# A nanobody against a bacterial L-threonylcarbamoyladenylate synthase

The target was a bacterial L-threonylcarbamoyladenylate synthase, an enzyme of tRNA modification. None of these binders was made or assayed; all structures and outcomes were computed.

Target sequence: MRITRDASEAAAILIHSPGAVIAYPTETFYGLGTRIADVTGIERILRIKGRDASKGMIVLVSSLPEALSVARVNARQESLLKKFWPGALSAVLTAQRDVHPILAPEGKIALRVSPHPLARILTGTAGPITSTSANPSGQAPASTPEEVAAWSPDIDAVLDGGKSPGGMPSTLVDLTTWPPRCIREGAVPFQTILESI

Starting nanobody: ELQLVESGGGLVQAGGSLTVSCAASGFTFSDYIMGWSRQAPGKERELVAGIYIDGGANYADTVKGRFTISRDNAKNTLYLQMNSLKPEDTAMYYCARLLSEDDWSPGDYDYWGQGTQVTVSG

A model of the two together, with the target as the first chain:
Amino acid sequence: MRITRDASEAAAILIHSPGAVIAYPTETFYGLGTRIADVTGIERILRIKGRDASKGMIVLVSSLPEALSVARVNARQESLLKKFWPGALSAVLTAQRDVHPILAPEGKIALRVSPHPLARILTGTAGPITSTSANPSGQAPASTPEEVAAWSPDIDAVLDGGKSPGGMPSTLVDLTTWPPRCIREGAVPFQTILESI
Amino acid sequence: ELQLVESGGGLVQAGGSLTVSCAASGFTFSDYIMGWSRQAPGKERELVAGIYIDGGANYADTVKGRFTISRDNAKNTLYLQMNSLKPEDTAMYYCARLLSEDDWSPGDYDYWGQGTQVTVSG
Repeated sequence: MRITRDASEAAAILIHSPGAVIAYPTETFYGLGTRIADVTGIERILRIKGRDASKGMIVLVSSLPEALSVARVNARQESLLKKFWPGALSAVLTAQRDVHPILAPEGKIALRVSPHPLARILTGTAGPITSTSANPSGQAPASTPEEVAAWSPDIDAVLDGGKSPGGMPSTLVDLTTWPPRCIREGAVPFQTILESI
Repeated sequence: ELQLVESGGGLVQAGGSLTVSCAASGFTFSDYIMGWSRQAPGKERELVAGIYIDGGANYADTVKGRFTISRDNAKNTLYLQMNSLKPEDTAMYYCARLLSEDDWSPGDYDYWGQGTQVTVSG
């Protein structure tokens, strides 16, 4: 397991090493990332976490325009997302047809634009990547590279961004319905989202 | 089927202590992340404590050091021990069955109980 502070180096690992999985910081917790087209990497993450393959993962994208490559976004959804992204808001949207089924249960995908500087470089360079917390499924997520190392997952690298804020997860909202429905309230209060529409 | 029933709320003087509990049924309690939320009149609901399946806990800054979340998987019961209570802690306290951070499936949502009132007076 390599440790790097260089997000461009971490992105190069994902681009050039099929099946590569890295841990990386976000504005909430450390995540496990592989490129969304990398089926081997996605299957590796499921094994590492002991995760139920029937559950979707959140996908990080670098921007709202990039979200259009993986999801269908109408004007009112876009208006809401512009107010909160980059931010700790994850949005469920209708997936584009070519998104891998594990990432799009029932044709729906959960997306986020992370404000963390290293996550922004990573996604801007490697494209959309998975974002599931760096921990065994159901256990406390890692907030530091030391916690990732202590867990000792079978991954290719850790992008060391120091301590992530931790605490609250992203807020997850279903935008496939209108008004939006709260799936999980986290760092962004749901009432604030409702007031923005 | 699925039920979360809170109890133990009441009136307590500032500086006092209170334990609220939540009896869970209709699901495999030990498989789920659990938590406590509160809502004071005129305020947004806030998650004050969460507990993972391995027993790891997190807390809102407003209660850290004063509140302790715990679970008894054999009794399907969640607890919140509240110490050094302040009038600002006055709220309806809700038990929650929480989704994990990045797990999601269509149709899955956090579940909430009916709540138990905690009132802190001077």

Numbering is sequential along each chain, not an antibody scheme, and residues are the binder's unless marked as the target's.

CDR3 supplied most of the starting interface. W104 nestled among target M57, V92, I109, A110 and L172, D103 and D108 formed salt bridges with target R51 and K55, and D110 paired backbones with target I183. CDR2 lay along the target's G138–P141 loop. Each round modified the best design so far, the parent.

## Round 1: Y52->H, E101->R, Y109->R

Y52 had rested on target Q139–P141, E101 on target F29, S133 and P169, and Y109 on target R181–I183. The variant was predicted to bind worse. H52 kept its contacts and R101 gained a backbone hydrogen bond to target R184, but R109 scarcely reached the strand, perhaps repelled by target R181.

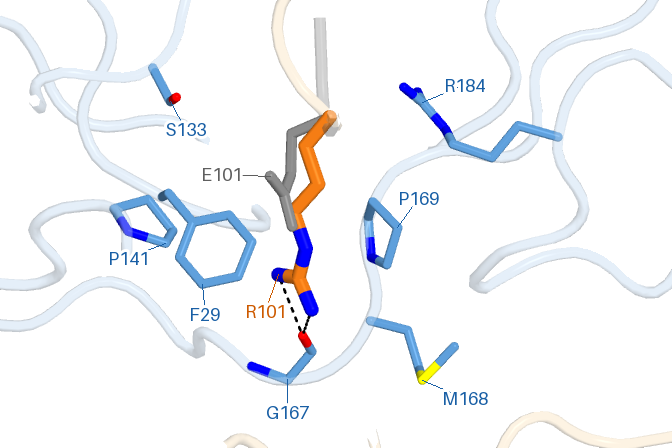
E101->R near target F29, P169 and R184, with the old side chain gray, the new orange and target residues blue. These views use one predicted model apiece and draw its polar contacts as dashes; the text counts only contacts that most of the models share.

## Round 2: D108->E, D110->T

D108 had bridged to target K55, while D110 lay against target I183 and R184. Predicted binding was improved, and this became the parent. E108 retained the salt bridge. T110 kept the backbone pairing and added a hydrogen bond to the target I183 backbone, suggesting that a short hydroxyl side chain suited this strand edge.

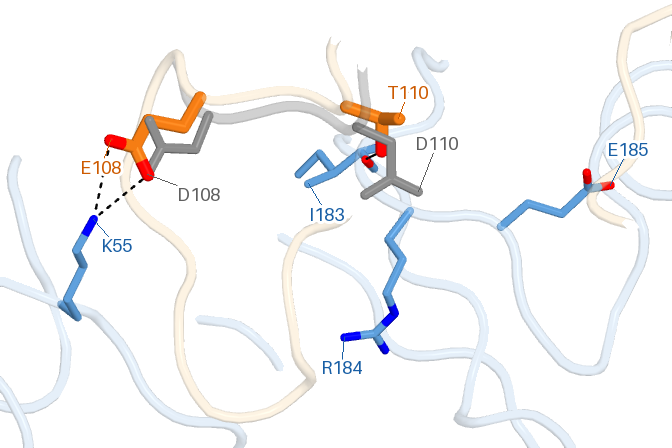
D110->T and D108->E with target K55 and I183–E185.

## Round 3: D54->T, L99->W, S105->E

D54 had hydrogen-bonded to the target A140 backbone, L99 touched target I183, and S105 grazed target S54 and K55. Predicted binding was reduced. T54 lost the bond and W99 found no new partner. E105 met target K55 while E108 lost its bridge there, possibly through competition.

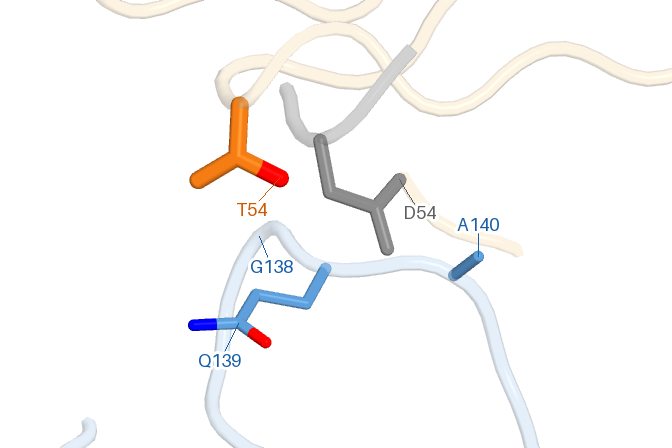
D54->T beside target G138–A140.

## Round 4: D54->N, N58->F, D103->E

D54 had contacted target Q139 and A140, N58 touched target G167, and D103 by now only brushed target R51. The variant was predicted to bind more tightly and became the parent.

N54 hydrogen-bonded to the target G138 backbone, F58 covered target M168 and P169, and the longer E103 reached target R51. Framework Q39 and R45 gained hydrogen bonds to target Q191, although E108 lost its salt bridge. Burying an aromatic ring against methionine and proline plausibly helped, but no replacement was isolated.

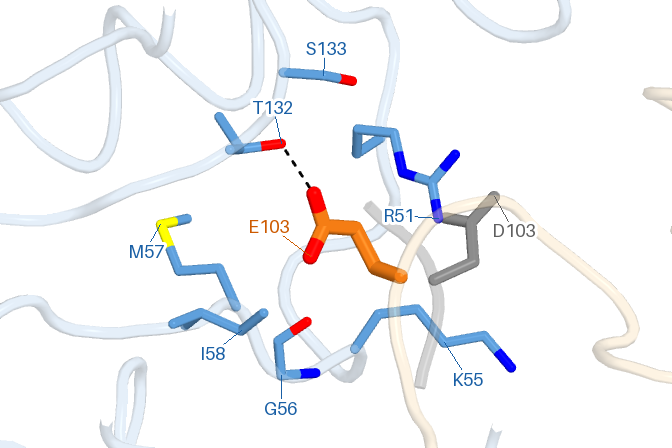
D103->E near target R51, K55 and T132.

## Round 5: F58->R, T110->D

F58 had covered target M168 and P169, and T110 had bonded to the backbone of target C182 and I183. The result was inferior by the score. R58 made only glancing contact, and D110 paired backbones without threonine's side-chain bond. Charge probably suited the nonpolar patch under position 58 poorly.

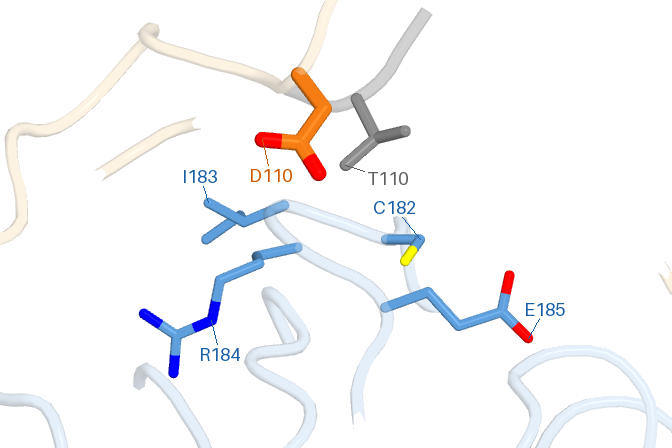
T110->D along target C182–E185.

## Round 6: Y52->V, F58->L, P106->N

Y52 had lain on target A140 and P141, F58 on target M168 and P169, and P106 on target P105 and E106. This design was predicted to bind more weakly. V52 shifted to target G138 and Q139, and L58 to target F29 and P141. New hydrogen bonds from N106 apparently did not repay the loss of aromatic packing.

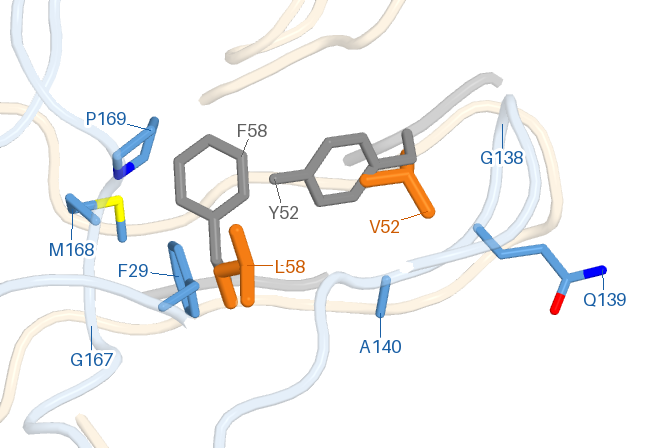
F58->L and Y52->V with target F29, G138–A140 and G167–P169.

## Round 7: E101->L, E108->L, T110->I

E101 had lacked a steady partner, E108 grazed target I183, and T110 bonded to that residue's backbone. Predicted binding was greatly reduced. L101 found target F29, P141 and P169, while L108 remained loose. I110 paired backbones but had no hydroxyl, and the framework bonds to target Q191 vanished. Removing two acids near a basic surface may also have hurt.

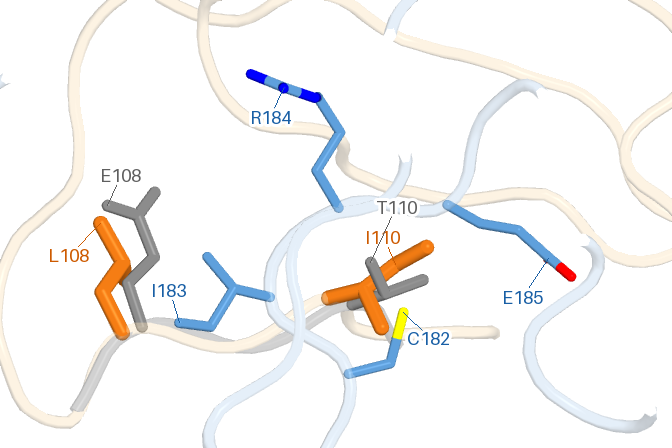
T110->I and E108->L beside target C182–E185.

## Round 8: Y52->K, N54->Y, Y109->H

Y52 and N54 had held the target's G138–P141 loop, while Y109 lay on target R181–I183 and hydrogen-bonded to target D174. The variant was far inferior by the score. It could not be placed reliably on the target, so no contacts explained the loss.

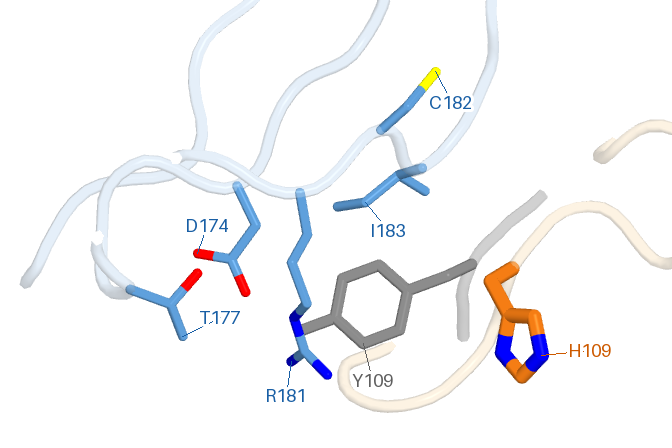
Y109->H with target D174 and R181–I183.

## Round 9: N54->D, F58->N, T110->D

N54 had bonded to target G138, F58 covered target M168 and P169, and T110 bonded to target C182 and I183. These reversions were predicted to bind worse. D54 and D110 bonded to the backbone of target A140 and E185, respectively, but N58 missed target P169 and Y109 lost its bond to target D174. The missing ring probably contributed.

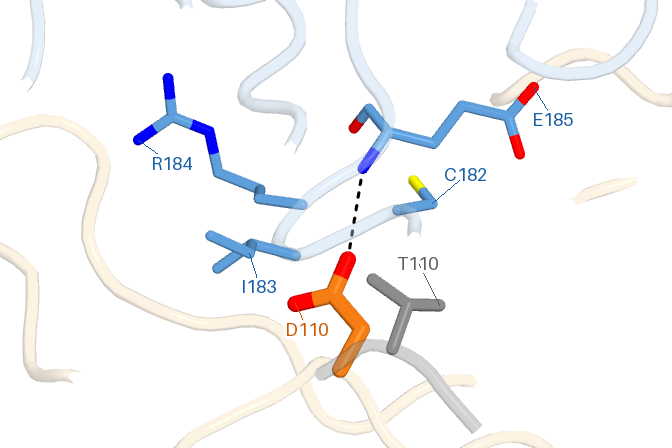
T110->D against target C182–E185.

## Round 10: F58->Y, L99->V, T110->D

F58 had touched target M168 and P169, while L99 and T110 lined the target's C182–R184 strand. Predicted binding was essentially unchanged, and the parent stayed. Y58 preserved the ring's contacts, V99 still met target I183, and D110 paired backbones with it. Aspartate thus seemed tolerable here, unless the other replacements masked a cost.

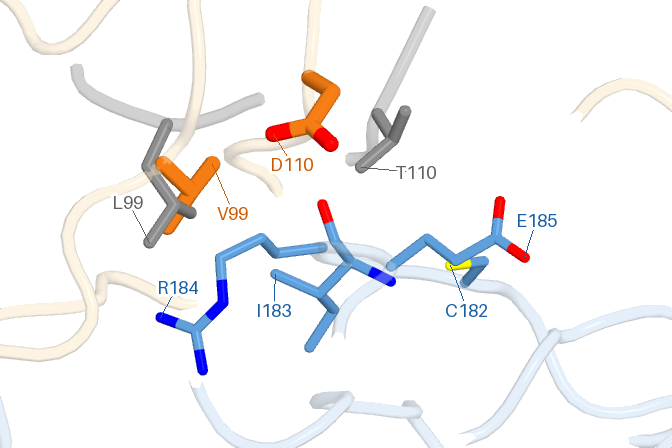
T110->D and L99->V by target C182–E185.

## Round 11: E101->D, D102->W, T110->L

E101 had no lasting contact, D102 formed a salt bridge with target K49, and T110 bonded to the target strand. The design was predicted to bind much more weakly. D101 made a backbone bond to target R184, and W102 lay against target F29, T132 and S133. Losing the salt bridge and threonine's hydroxyl likely outweighed these gains.

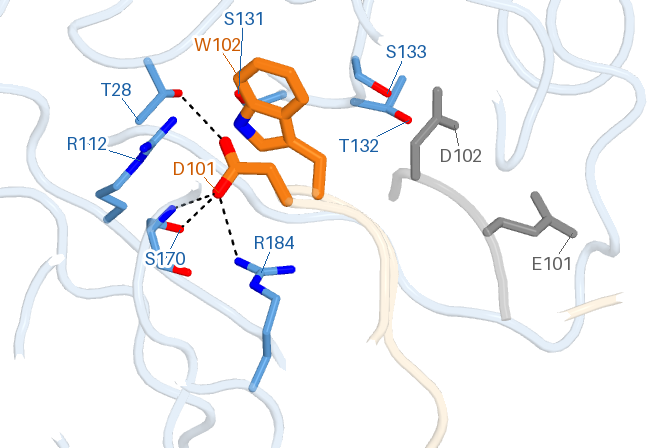
D102->W and E101->D near target T132, S133 and R184, with the old binder laid onto the new pose.

## Round 12: W104->N, E108->I

W104 had filled the pocket around target M57, V92 and I109, whereas E108 merely skimmed target I183. Predicted binding was sharply reduced. N104 hydrogen-bonded to the target backbone but lost target V92, P105, K108 and I109; I108 stayed peripheral. An underfilled hydrophobic pocket was the likeliest cause.

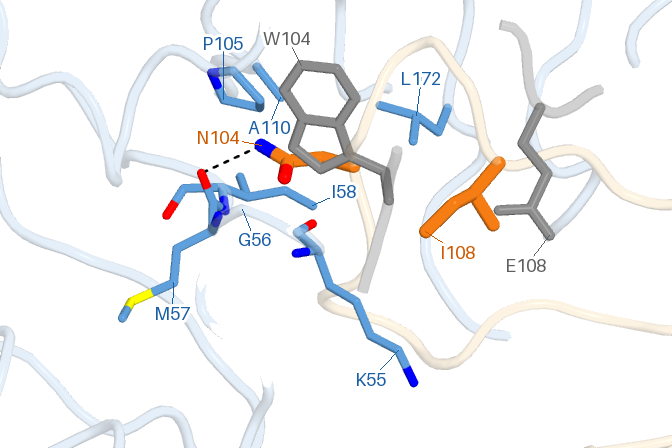
W104->N and E108->I with target K55, M57, P105 and A110.

## Round 13: F29->I, E103->D

The binder's F29 had no steady target contact, and E103 leaned on target R51. The pair was inferior by the score. I29 remained off the interface, while D103 gained a salt bridge to target R51 and a hydrogen bond to target T132. These contacts did not explain the decline.

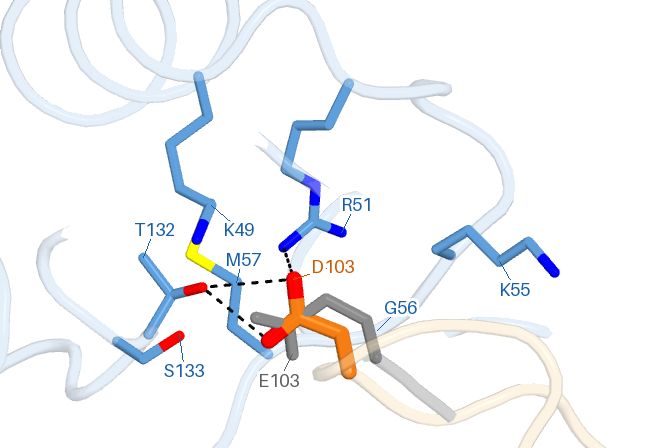
E103->D near target R51 and T132.

## Round 14: D102->S, W104->Y, S105->L

D102 had bridged to target K49, W104 occupied its pocket, and S105 brushed target K55. The variant was predicted to bind worse. S102 hydrogen-bonded to target S133, and L105 made little contact. Y104 bonded to the pocket's backbone but lost target M57 and I109. Hydrogen bonds apparently substituted poorly for charge pairing and nonpolar bulk.

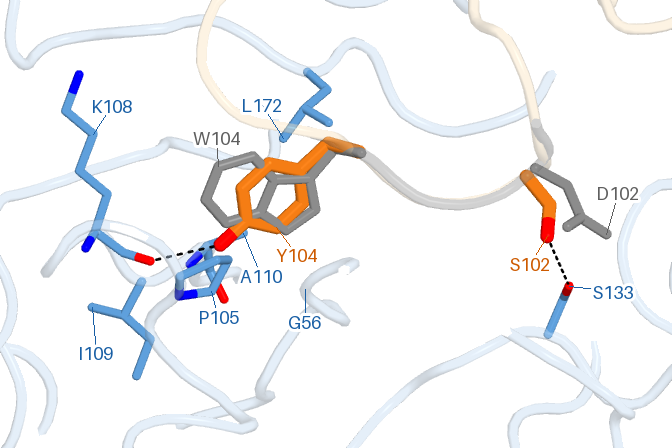
W104->Y and D102->S with target G56, K108–A110 and S133.

## Round 15: F58->N, E108->D

F58 had rested on target M168 and P169, with E108 only just reaching target I183. Predicted binding was much reduced. N58 traded that packing for a hydrogen bond to the target G167 backbone, D108 stayed marginal, and the framework bonds to target Q191 disappeared. This again suggested a need for the ring.

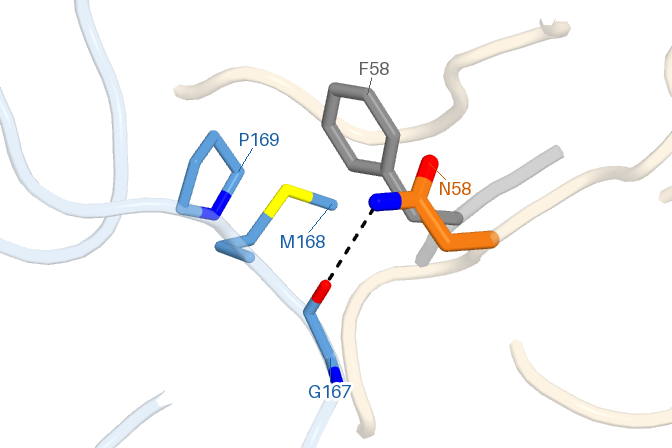
F58->N beside target G167–P169.

## Round 16: N54->L, T110->V

The side chains of N54 and T110 had hydrogen-bonded to the backbone of target G138 and I183, respectively. The design was predicted to bind more weakly. Both new residues paired backbones with the target, but their nonpolar side chains could form no hydrogen bonds, a plausible cost.

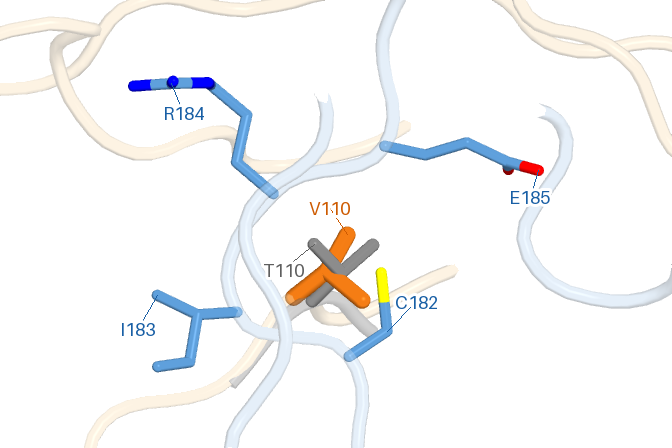
T110->V along target C182–E185.

## Round 17: I33->T, I53->G, L99->V

I33 had no stable contact, I53 grazed target G138, and L99 touched target I183 and R184. Predicted to bind better, this variant became the parent. G53 paired backbones with target G138, V99 kept target I183 and added a backbone bond to target R184, and T33 stayed clear. Smaller side chains may have let the backbones settle closer.

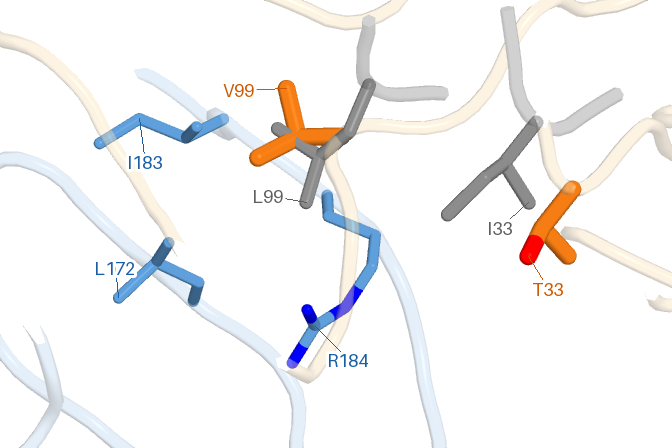
L99->V and I33->T with target L172, I183 and R184.

## Round 18: V99->L, P106->G, E108->D

V99 had held target I183 and R184, P106 lay on target P105, E106 and K108, and E108 had regained its bridge to target K55. The variant was predicted to bind far worse. All three contacts became tenuous. Glycine may have loosened the loop, with aspartate too short to maintain the bridge in this pose.

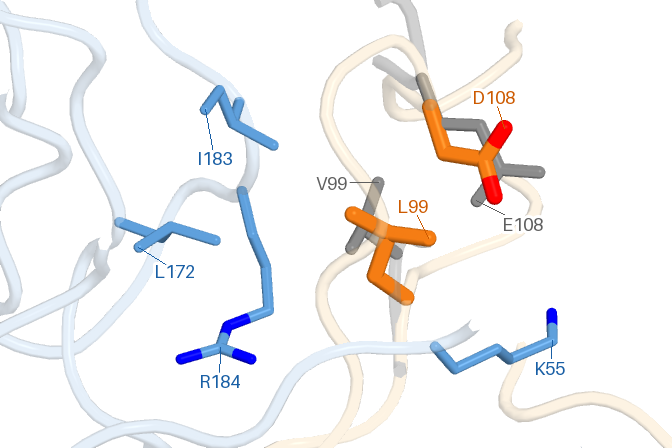
V99->L and E108->D with target K55, I183 and R184.

## The final design and what the target favored

The best design came from round 17 and was predicted to bind far better than the start. It carried I33->T, I53->G, D54->N, N58->F, L99->V, D103->E, D108->E and D110->T.

Final sequence: ELQLVESGGGLVQAGGSLTVSCAASGFTFSDYTMGWSRQAPGKERELVAGIYGNGGAFYADTVKGRFTISRDNAKNTLYLQMNSLKPEDTAMYYCARLVSEDEWSPGEYTYWGQGTQVTVSG

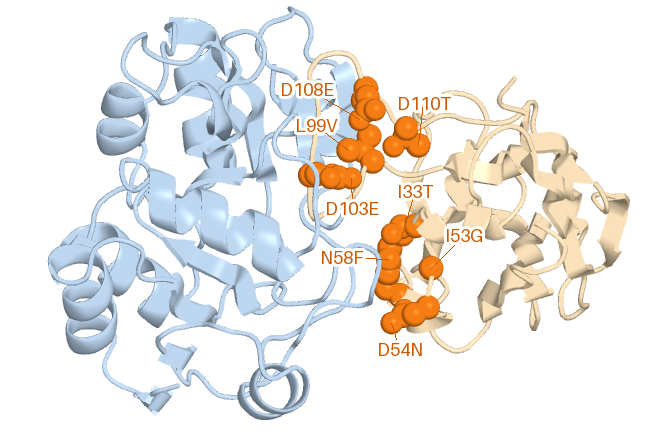
The final complex, with the target pale blue, the binder pale orange and side chains differing from the start as orange spheres.

Because replacements always came in groups, individual preferences remain inferences. The predictions favored tryptophan at 104 in the hydrophobic pocket, an aromatic ring at 58 over target M168 and P169, and retention of Y52, P106 and Y109. They favored the acids D102, E103 and E108 opposite target K49, R51 and K55. Along exposed target backbone, they preferred compact or hydrogen-bonding residues: G53, N54, V99 and T110.

The predictions disfavored designs that shrank 104, removed the ring at 58, neutralized 102 or made 110 purely nonpolar, even when new contacts appeared elsewhere.